Designing a helical minibinder against a DtxR-type helix-turn-helix domain

A surface rich in phenylalanine and leucine, bordered by lysine and glutamate, sets a binder two tasks: to cover oily groups of awkward shape and to live beside the neighboring charges. Such a site lies on an HTH dtxR-type domain-containing protein from Candidatus Diapherotrites. A 91-residue minibinder approaches it mainly with its third and fourth helices. All structures here are modeled, and every effect on binding is a prediction drawn from them, not a measurement.

Target sequence: MMNIKKDFLNEELQCIIHEKSCENEEMYLKVIYVLEEDGVKPVCSSHIAKALNIALPSVVEMLAKMQKKGLIKYDGRKGVFFKPKGKQTAKKIVRNLRLFEVFFKNELKMKNGEKFACKFEHAVNPEVITALNKFLKNPTKCPHGKIIPK

Starting binder: MSDEEAEEEVEEIIEEVEEIVGPGEEYEKIAKEIREMYAQVKKNFGAEAGLKLVQFYKYLIKIDKKGKFKAFRELIKIVEEEQKERKKKKQ

This is the structural model for those sequences.
Amino acid sequence: MMNIKKDFLNEELQCIIHEKSCENEEMYLKVIYVLEEDGVKPVCSSHIAKALNIALPSVVEMLAKMQKKGLIKYDGRKGVFFKPKGKQTAKKIVRNLRLFEVFFKNELKMKNGEKFACKFEHAVNPEVITALNKFLKNPTKCPHGKIIPK
Amino acid sequence: MSDEEAEEEVEEIIEEVEEIVGPGEEYEKIAKEIREMYAQVKKNFGAEAGLKLVQFYKYLIKIDKKGKFKAFRELIKIVEEEQKERKKKKQ
């Protein structure tokens, strides 16, 4: 199980994530999306628990909640699958993350740009994201070569 | 782009910000933030990177003329903290 260390999720990031259950849900959507993109098929609750370094019962509880909201289908034997609403939400979160990664890593040359990008991935103002995309000249891939979702 | 050209453009941006937010304490705070941010980024990443951050900051201020863009102000603090941690590691 991957351990969430303070140097990876510093106090500022942990405060943002901890204050809102919607932000916790968005972390799950991001993790599921990235795991699936990396070839983890099916994504299981144990993969999520390891990625987030949290107890498996907590993951199962959140997945059930997300299923009730229509974001995913979850079967303990078959794993986790996006429903359309959940996939669309995850793409929005990942788009924001990867645009900020381009800004911090490519434009500003900041070595730990992913850390800063995670702080702003939940930006609530679409005008900022639109402005950032234009400012960066419509990048199609993040610094790690992954596609920036539309 | 020379450093002098970038610095001149930064000062032009600061003047434009006064037109956007109006003179006063908020403008002086933003102007100070822009100069500090530019200097820190220039020192570690070059004048073009510093100018790009300032240009984007001005663009955000135009969207919120009072400079109440809290998320971006938090970004500036994080960049400043990163610079301090890099200095600590060099010791």

Each trial applies one or more swaps to the binder and compares the result with the running best, initially the starting design.

1. E82K reverses the charge of binder Glu82, which lies in helix 4 against target Phe116. With this swap in the sequence, predicted affinity is lower. The variant has no reliable modeled placement, so its contacts are unknown. Repulsion from target lysines such as Lys115 is a plausible cause. The starting design stays.

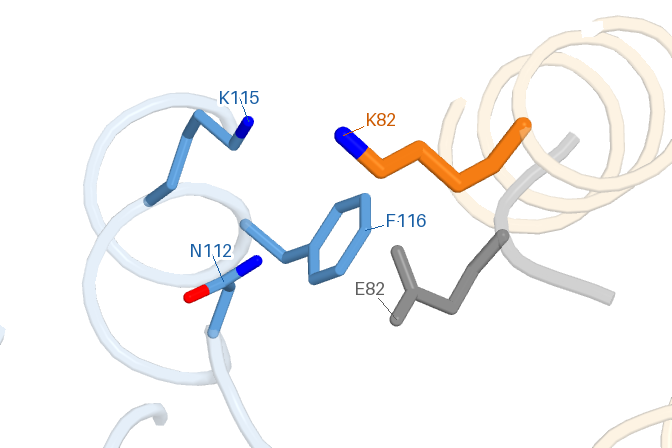
E82K beside target Asn112, Lys115 and Phe116, with the old side chain gray, the new one orange and target residues blue. Each close-up shows one of several predicted models, with close polar atoms joined by dashes; the description keeps to bonds found in a majority of the models.

2. Consider Q55D/A71K, which puts charges where binder Gln55 meets target Phe135 and binder Ala71 meets target Phe120. The pair is predicted to worsen binding and is dropped. No trustworthy arrangement of the complex emerges. Either charge might be costly to shield from water against an aromatic ring, but the two effects cannot be separated.

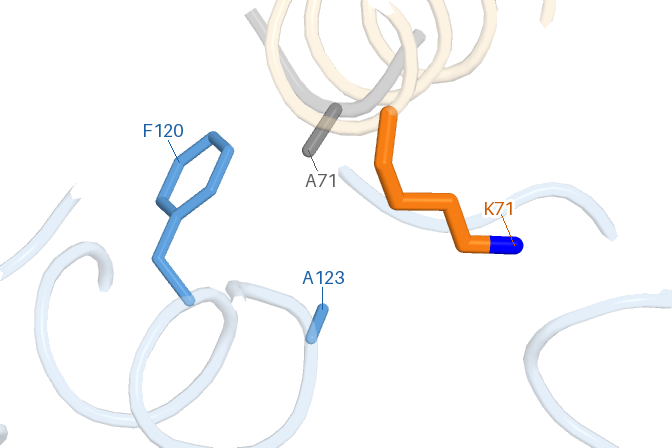
A71K with target Phe120 and Ala123.

3. Y59I replaces the helix 3 tyrosine that rests on target Ala131. The computed verdict is strongly favorable, and this becomes the running best. Ile59 meets target Phe135 instead, and the binder shifts. In helix 4, Glu74, Leu75 and Ile78 gain target Ala123, Phe103 and Phe104, respectively; in helix 3, Leu53 loses target Phe103 and Phe56 loses Ala131. Removing the bulky phenol probably lets helix 4 settle more fully onto the aromatic surface.

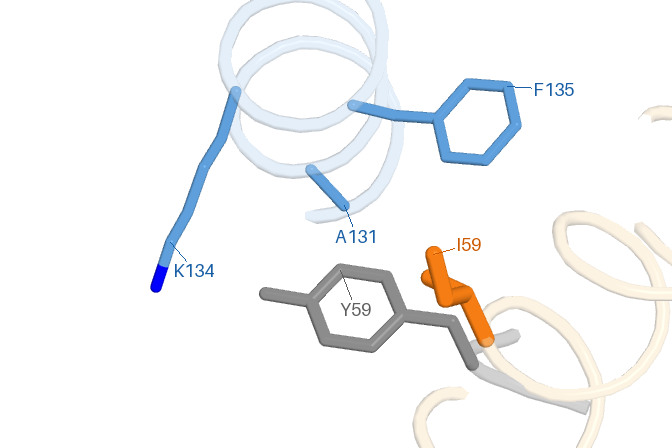
Y59I with target Ala131, Lys134 and Phe135.

4. A49L/I78L enlarges binder Ala49, which touches target Leu108, and moves the branch of binder Ile78, which lies among target Phe104, Phe116 and Phe120. Following these swaps, the binder is expected to bind far more weakly, and neither is kept. Its position on the target becomes uncertain. Both side chains remain hydrocarbons, which points to size or shape, without showing which swap is responsible.

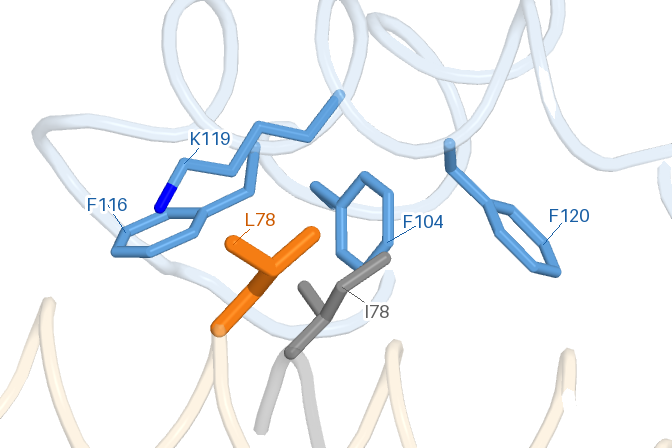
I78L, overlaid on the earlier design's pose, with target Phe104, Phe116, Lys119 and Phe120.

5. F56H/I78L pairs the same change at Ile78 with a histidine in place of binder Phe56, whose ring contacts target Phe103, Leu132 and Phe135. Carrying both, the binder is predicted to bind much worse than the running best, which stands. Again there is no dependable binding geometry. A smaller, polar imidazole seems ill suited to these oily neighbors, although I78L may share the blame.

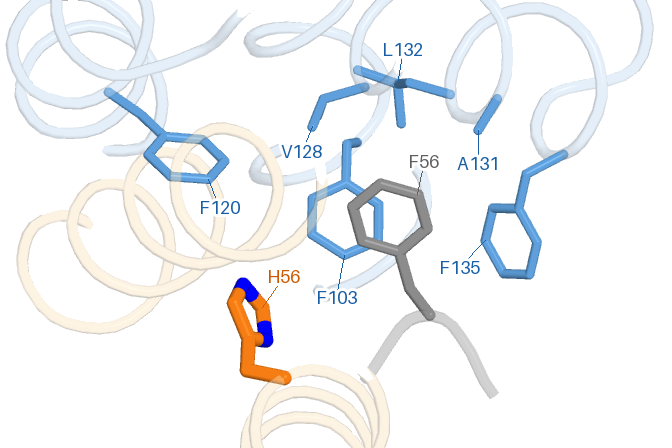
F56H, overlaid on the earlier design's pose, with target Phe103, Leu132, Phe135 and their neighbors.

6. A49L now appears alone, lengthening the helix 3 methyl group that faces target Leu108. Predicted affinity falls sharply, and alanine stays. Leu49 still touches Leu108, but binder Lys52 loses its packing against target Glu107, and helix 4 trades contacts, with Ile78 replacing Val79 against target Met110. The larger group may act as a wedge. This swap could account for trial 4 by itself, leaving the effect of I78L unresolved.

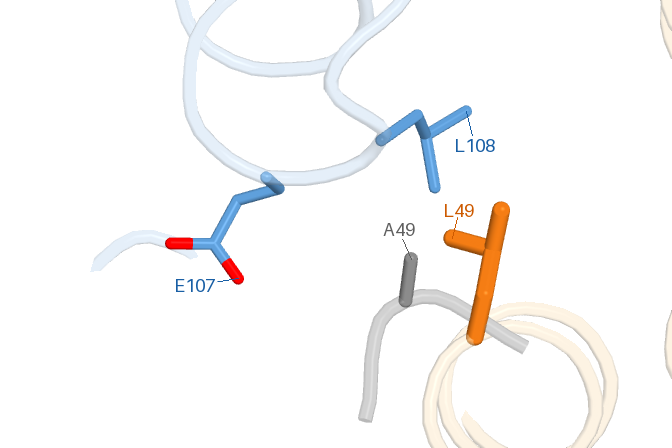
A49L with target Glu107 and Leu108.

7. Consider I78E, which places a carboxylate where binder Ile78 meets target Phe104, Phe116 and Phe120. Modeled binding worsens, and the swap is dropped. The binder shifts, and Glu78 forms salt bridges with target Lys115 and Lys119, keeping Phe116 but leaving the other rings. Binder Glu74 also loses target Phe120 and Ala123. The ion pairs apparently do not repay the lost nonpolar packing.

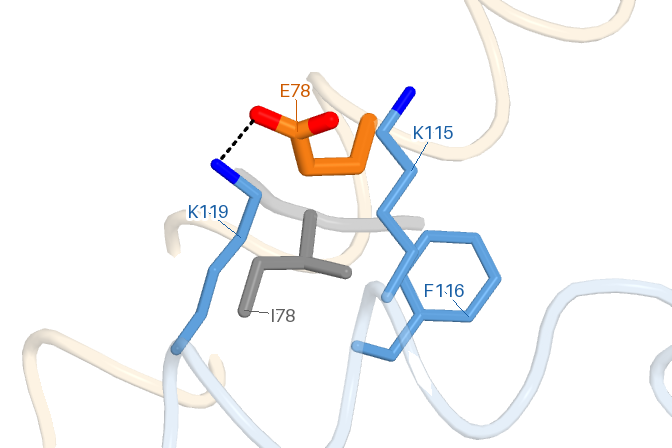
I78E with target Lys115, Phe116 and Lys119, the old binder overlaid on the new pose.

8. L75M/K89Q changes binder Leu75, seated against target Phe103, Phe104 and Phe120, and binder Lys89, which grazes target Asn112. The prediction is unfavorable, so neither swap goes forward. Gln89 gains a hydrogen bond to Asn112, while Met75 loses Phe120, and contacts with target Val128 and Ala123 lapse elsewhere. Flexible methionine may fit the rings less well than leucine, though its contribution is not isolated.

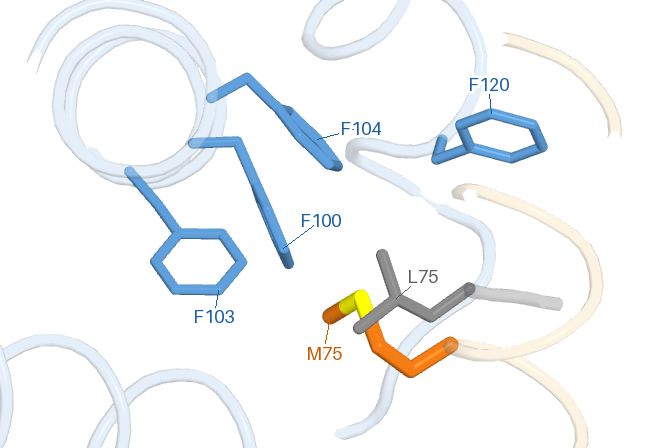
L75M with target Phe100, Phe103, Phe104 and Phe120.

9. I63A shortens the helix 3 isoleucine that covers target Glu127 and Val128. Following this swap, the binder is expected to bind about as strongly as before, and the running best is retained. Ala63 only brushes those residues and target Asn125. Among other exchanges, binder Phe56 leaves target Phe135 for Phe100 and Val128. Such repacking may offset what is lost at this edge of the site.

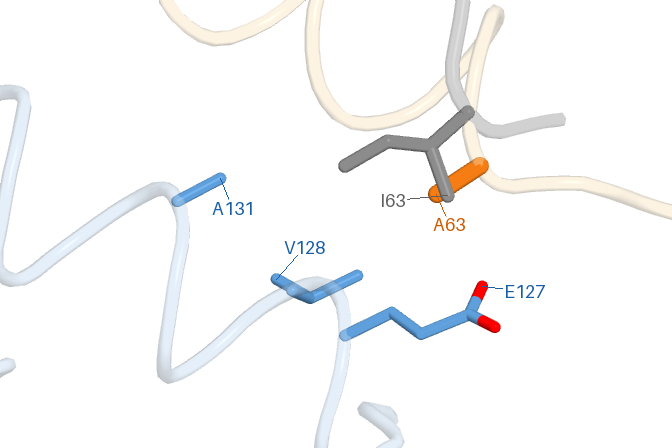
I63A with target Glu127, Val128 and Ala131.

10. F45Y/E82K adds a hydroxyl to binder Phe45, in helix 2 against target Lys109 and Met110, and reverses the charge of binder Glu82, now touching target Met110 and Phe116. This variant is predicted to bind worse than the running best and is set aside. Tyr45 keeps the same partners. Lys82 leaves Met110 and hydrogen-bonds to the backbone of target Asn112, while binder Ile78 loses target Phe104. Together with trial 1, this suggests that a positive charge is unwelcome here.

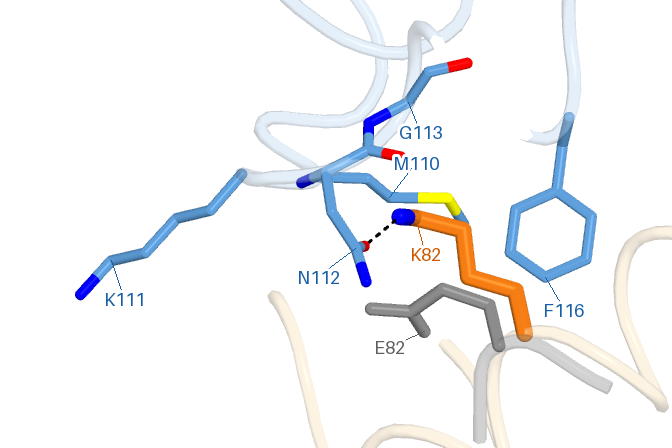
E82K with target Met110, Lys111, Asn112, Gly113 and Phe116.

11. L53V/F56I trims two helix 3 residues: Leu53, against target Leu108, and Phe56, against target Phe103, Leu132 and Phe135. With both swaps present, computed affinity is much lower, and they are discarded. The variant cannot be placed on the target with confidence. Shorter, beta-branched side chains could leave gaps or strain the helix; either swap may be responsible.

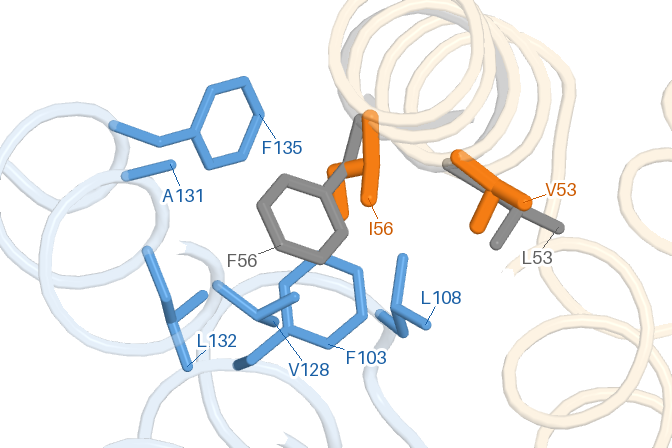
L53V/F56I, overlaid on the earlier design's pose, with target Phe103, Leu108, Leu132 and Phe135 among the neighbors.

12. Consider F45L/K89E, which removes the binder ring beside target Lys109 and Met110 and reverses the binder charge that skims target Asn112. The pair is predicted to improve binding and joins Y59I in the new running best. Leu45 retains only Lys109, while Glu89 forms a salt bridge with target Lys111. Charge complementarity with this lysine-rich loop is an attractive explanation, but neither swap is tested alone.

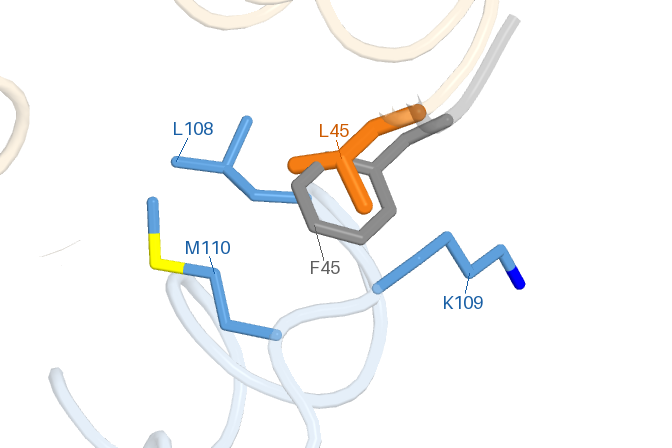
F45L with target Leu108, Lys109 and Met110.

13. L75F offers an aromatic ring in place of the binder leucine among target Phe103, Phe104 and Phe120. The computed call is unfavorable, and leucine stays. Phe75 keeps these partners and adds target Phe100, so the contacts alone do not explain the decline. A rigid ring may simply crowd a space that leucine fits.

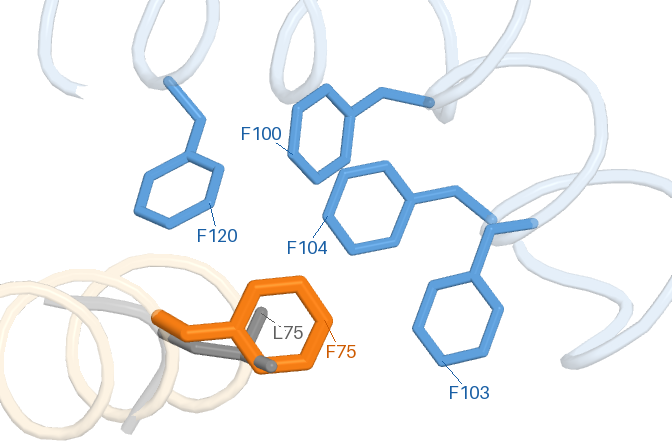
L75F with target Phe100, Phe103, Phe104 and Phe120.

14. E26Q/R86L neutralizes binder Glu26, which has no lasting contact with the target, and binder Arg86, which lightly touches target Lys109, Met110 and Lys111. The binder is then expected to bind more weakly, and the pair is dropped. Neither new residue engages the target steadily. Binder Glu89 gains packing against target Lys111, while binder Ile78 loses target Lys119. These small changes offer no clear explanation.

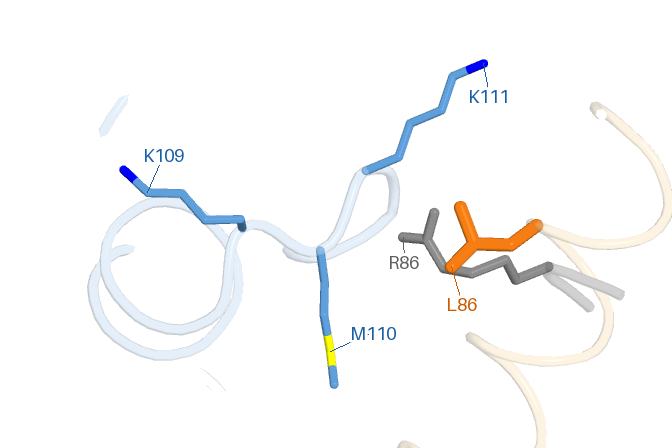
R86L with target Lys109, Met110 and Lys111.

15. L53I moves one methyl group in the helix 3 residue that lies against target Leu108. Carrying it, the binder is predicted to bind far worse than the running best, which stands. Ile53 still meets Leu108, and binder Glu82 even gains a hydrogen bond to the backbone of target Lys111. The contacts do not account for the loss. Branching next to the backbone, shared with the valine of trial 11, may be poorly accommodated at this position.

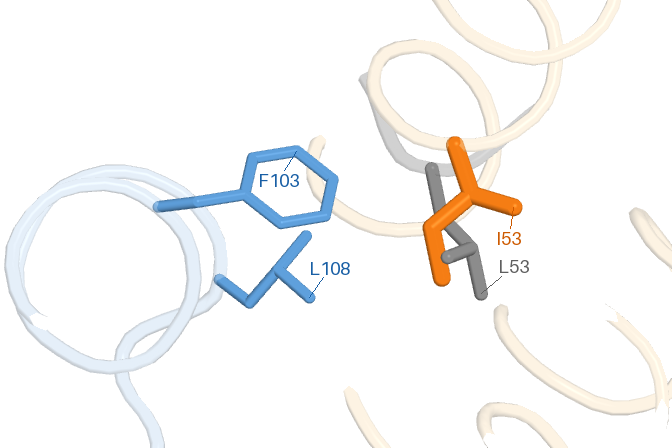
L53I with target Phe103 and Leu108.

16. I59L/L75A reshapes binder Ile59, against target Phe135, and cuts back binder Leu75, against target Phe103, Phe104 and Phe120. Predicted affinity drops steeply, and both swaps are discarded. Leu59 keeps Phe135, but Ala75 loses Phe103, and other helix 4 residues lose hold of target Ala123, Phe104 and Phe116. A cavity at position 75 is a likely cause, although I59L may contribute.

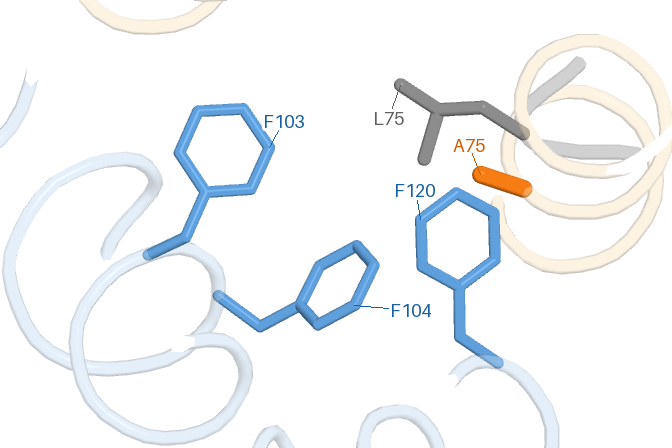
L75A with target Phe103, Phe104 and Phe120.

17. Consider I78S, a small polar substitute for the binder isoleucine that now spans target Phe104, Phe116, Lys119 and Phe120. It is predicted to weaken binding and is not kept. Ser78 reaches only Phe120. As with glutamate in trial 7, the likely cost is the loss of hydrocarbon cover over the target's rings.

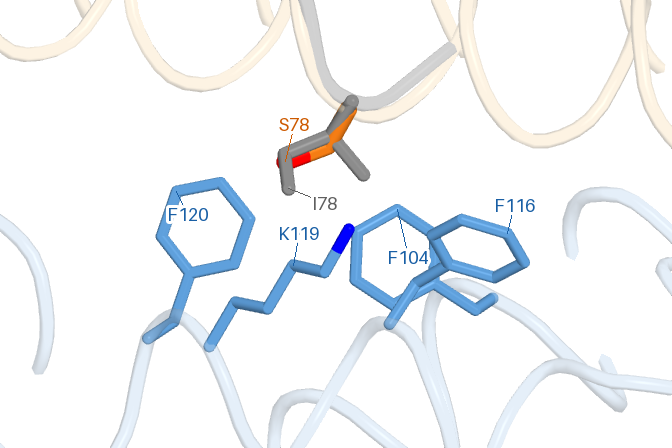
I78S with target Phe104, Phe116, Lys119 and Phe120.

18. E74F replaces the helix 4 glutamate that rests against target Phe120 and Ala123. The modeled effect is unfavorable, and glutamate stays. Phe74 keeps Phe120 but exchanges Ala123 for target Lys119. Although new contacts form around target Lys111 and Asn112, binder Leu75 loses target Phe103 and binder Val79 loses Met110. The added ring may unsettle the rest of the helix.

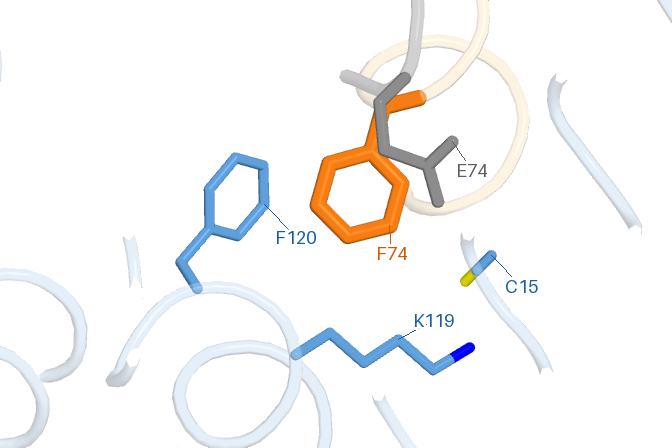
E74F with target Cys15, Lys119 and Phe120, the old binder overlaid on the new pose.

The best design overall is that of trial 12, carrying F45L/Y59I/K89E. It is predicted to bind far better than the starting design, with a confidently modeled interface.

Final binder: MSDEEAEEEVEEIIEEVEEIVGPGEEYEKIAKEIREMYAQVKKNLGAEAGLKLVQFYKILIKIDKKGKFKAFRELIKIVEEEQKERKKEKQ

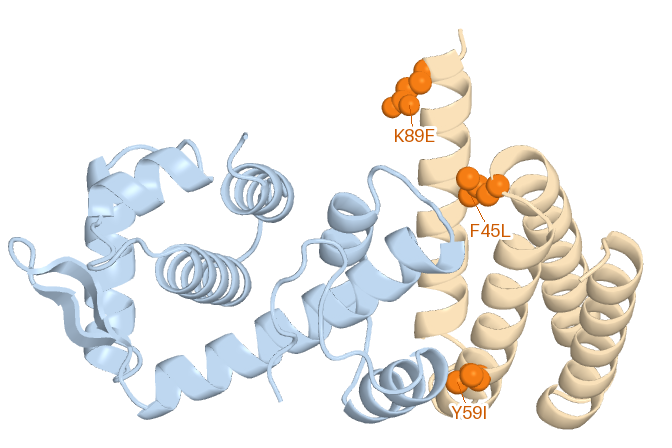
The final complex, with the target pale blue, the binder pale orange and the side chains changed from the start as orange spheres.

For this target, the predictions favor a nonpolar core of closely matched shapes. Binder Leu75 and Ile78 cover the cluster of target Phe103, Phe104, Phe116 and Phe120, while binder Phe56 spans target Phe103, Leu132 and Phe135. Position 59 does much better with isoleucine than with tyrosine. Facing target Leu108, the preferred residues are a small alanine at binder position 49 and leucine at 53. Position 63 tolerates trimming.

Around that core, the predictions favor complementary charges. Binder Glu81, Glu85 and Glu89 pair with target Lys119, Lys115 and Lys111, respectively, and binder Lys52 pairs with target Glu107. The gain from Glu89 remains inseparable from that of Leu45.

The modeled results argue against extra bulk at binder positions 49, 74 and 75, beta-branching at 53, polar residues at 78 and lysine at 82. Replacing Phe56 also fares badly, though only paired swaps test it. A new salt bridge or hydrogen bond is not expected to help when it comes at the cost of the core's fit.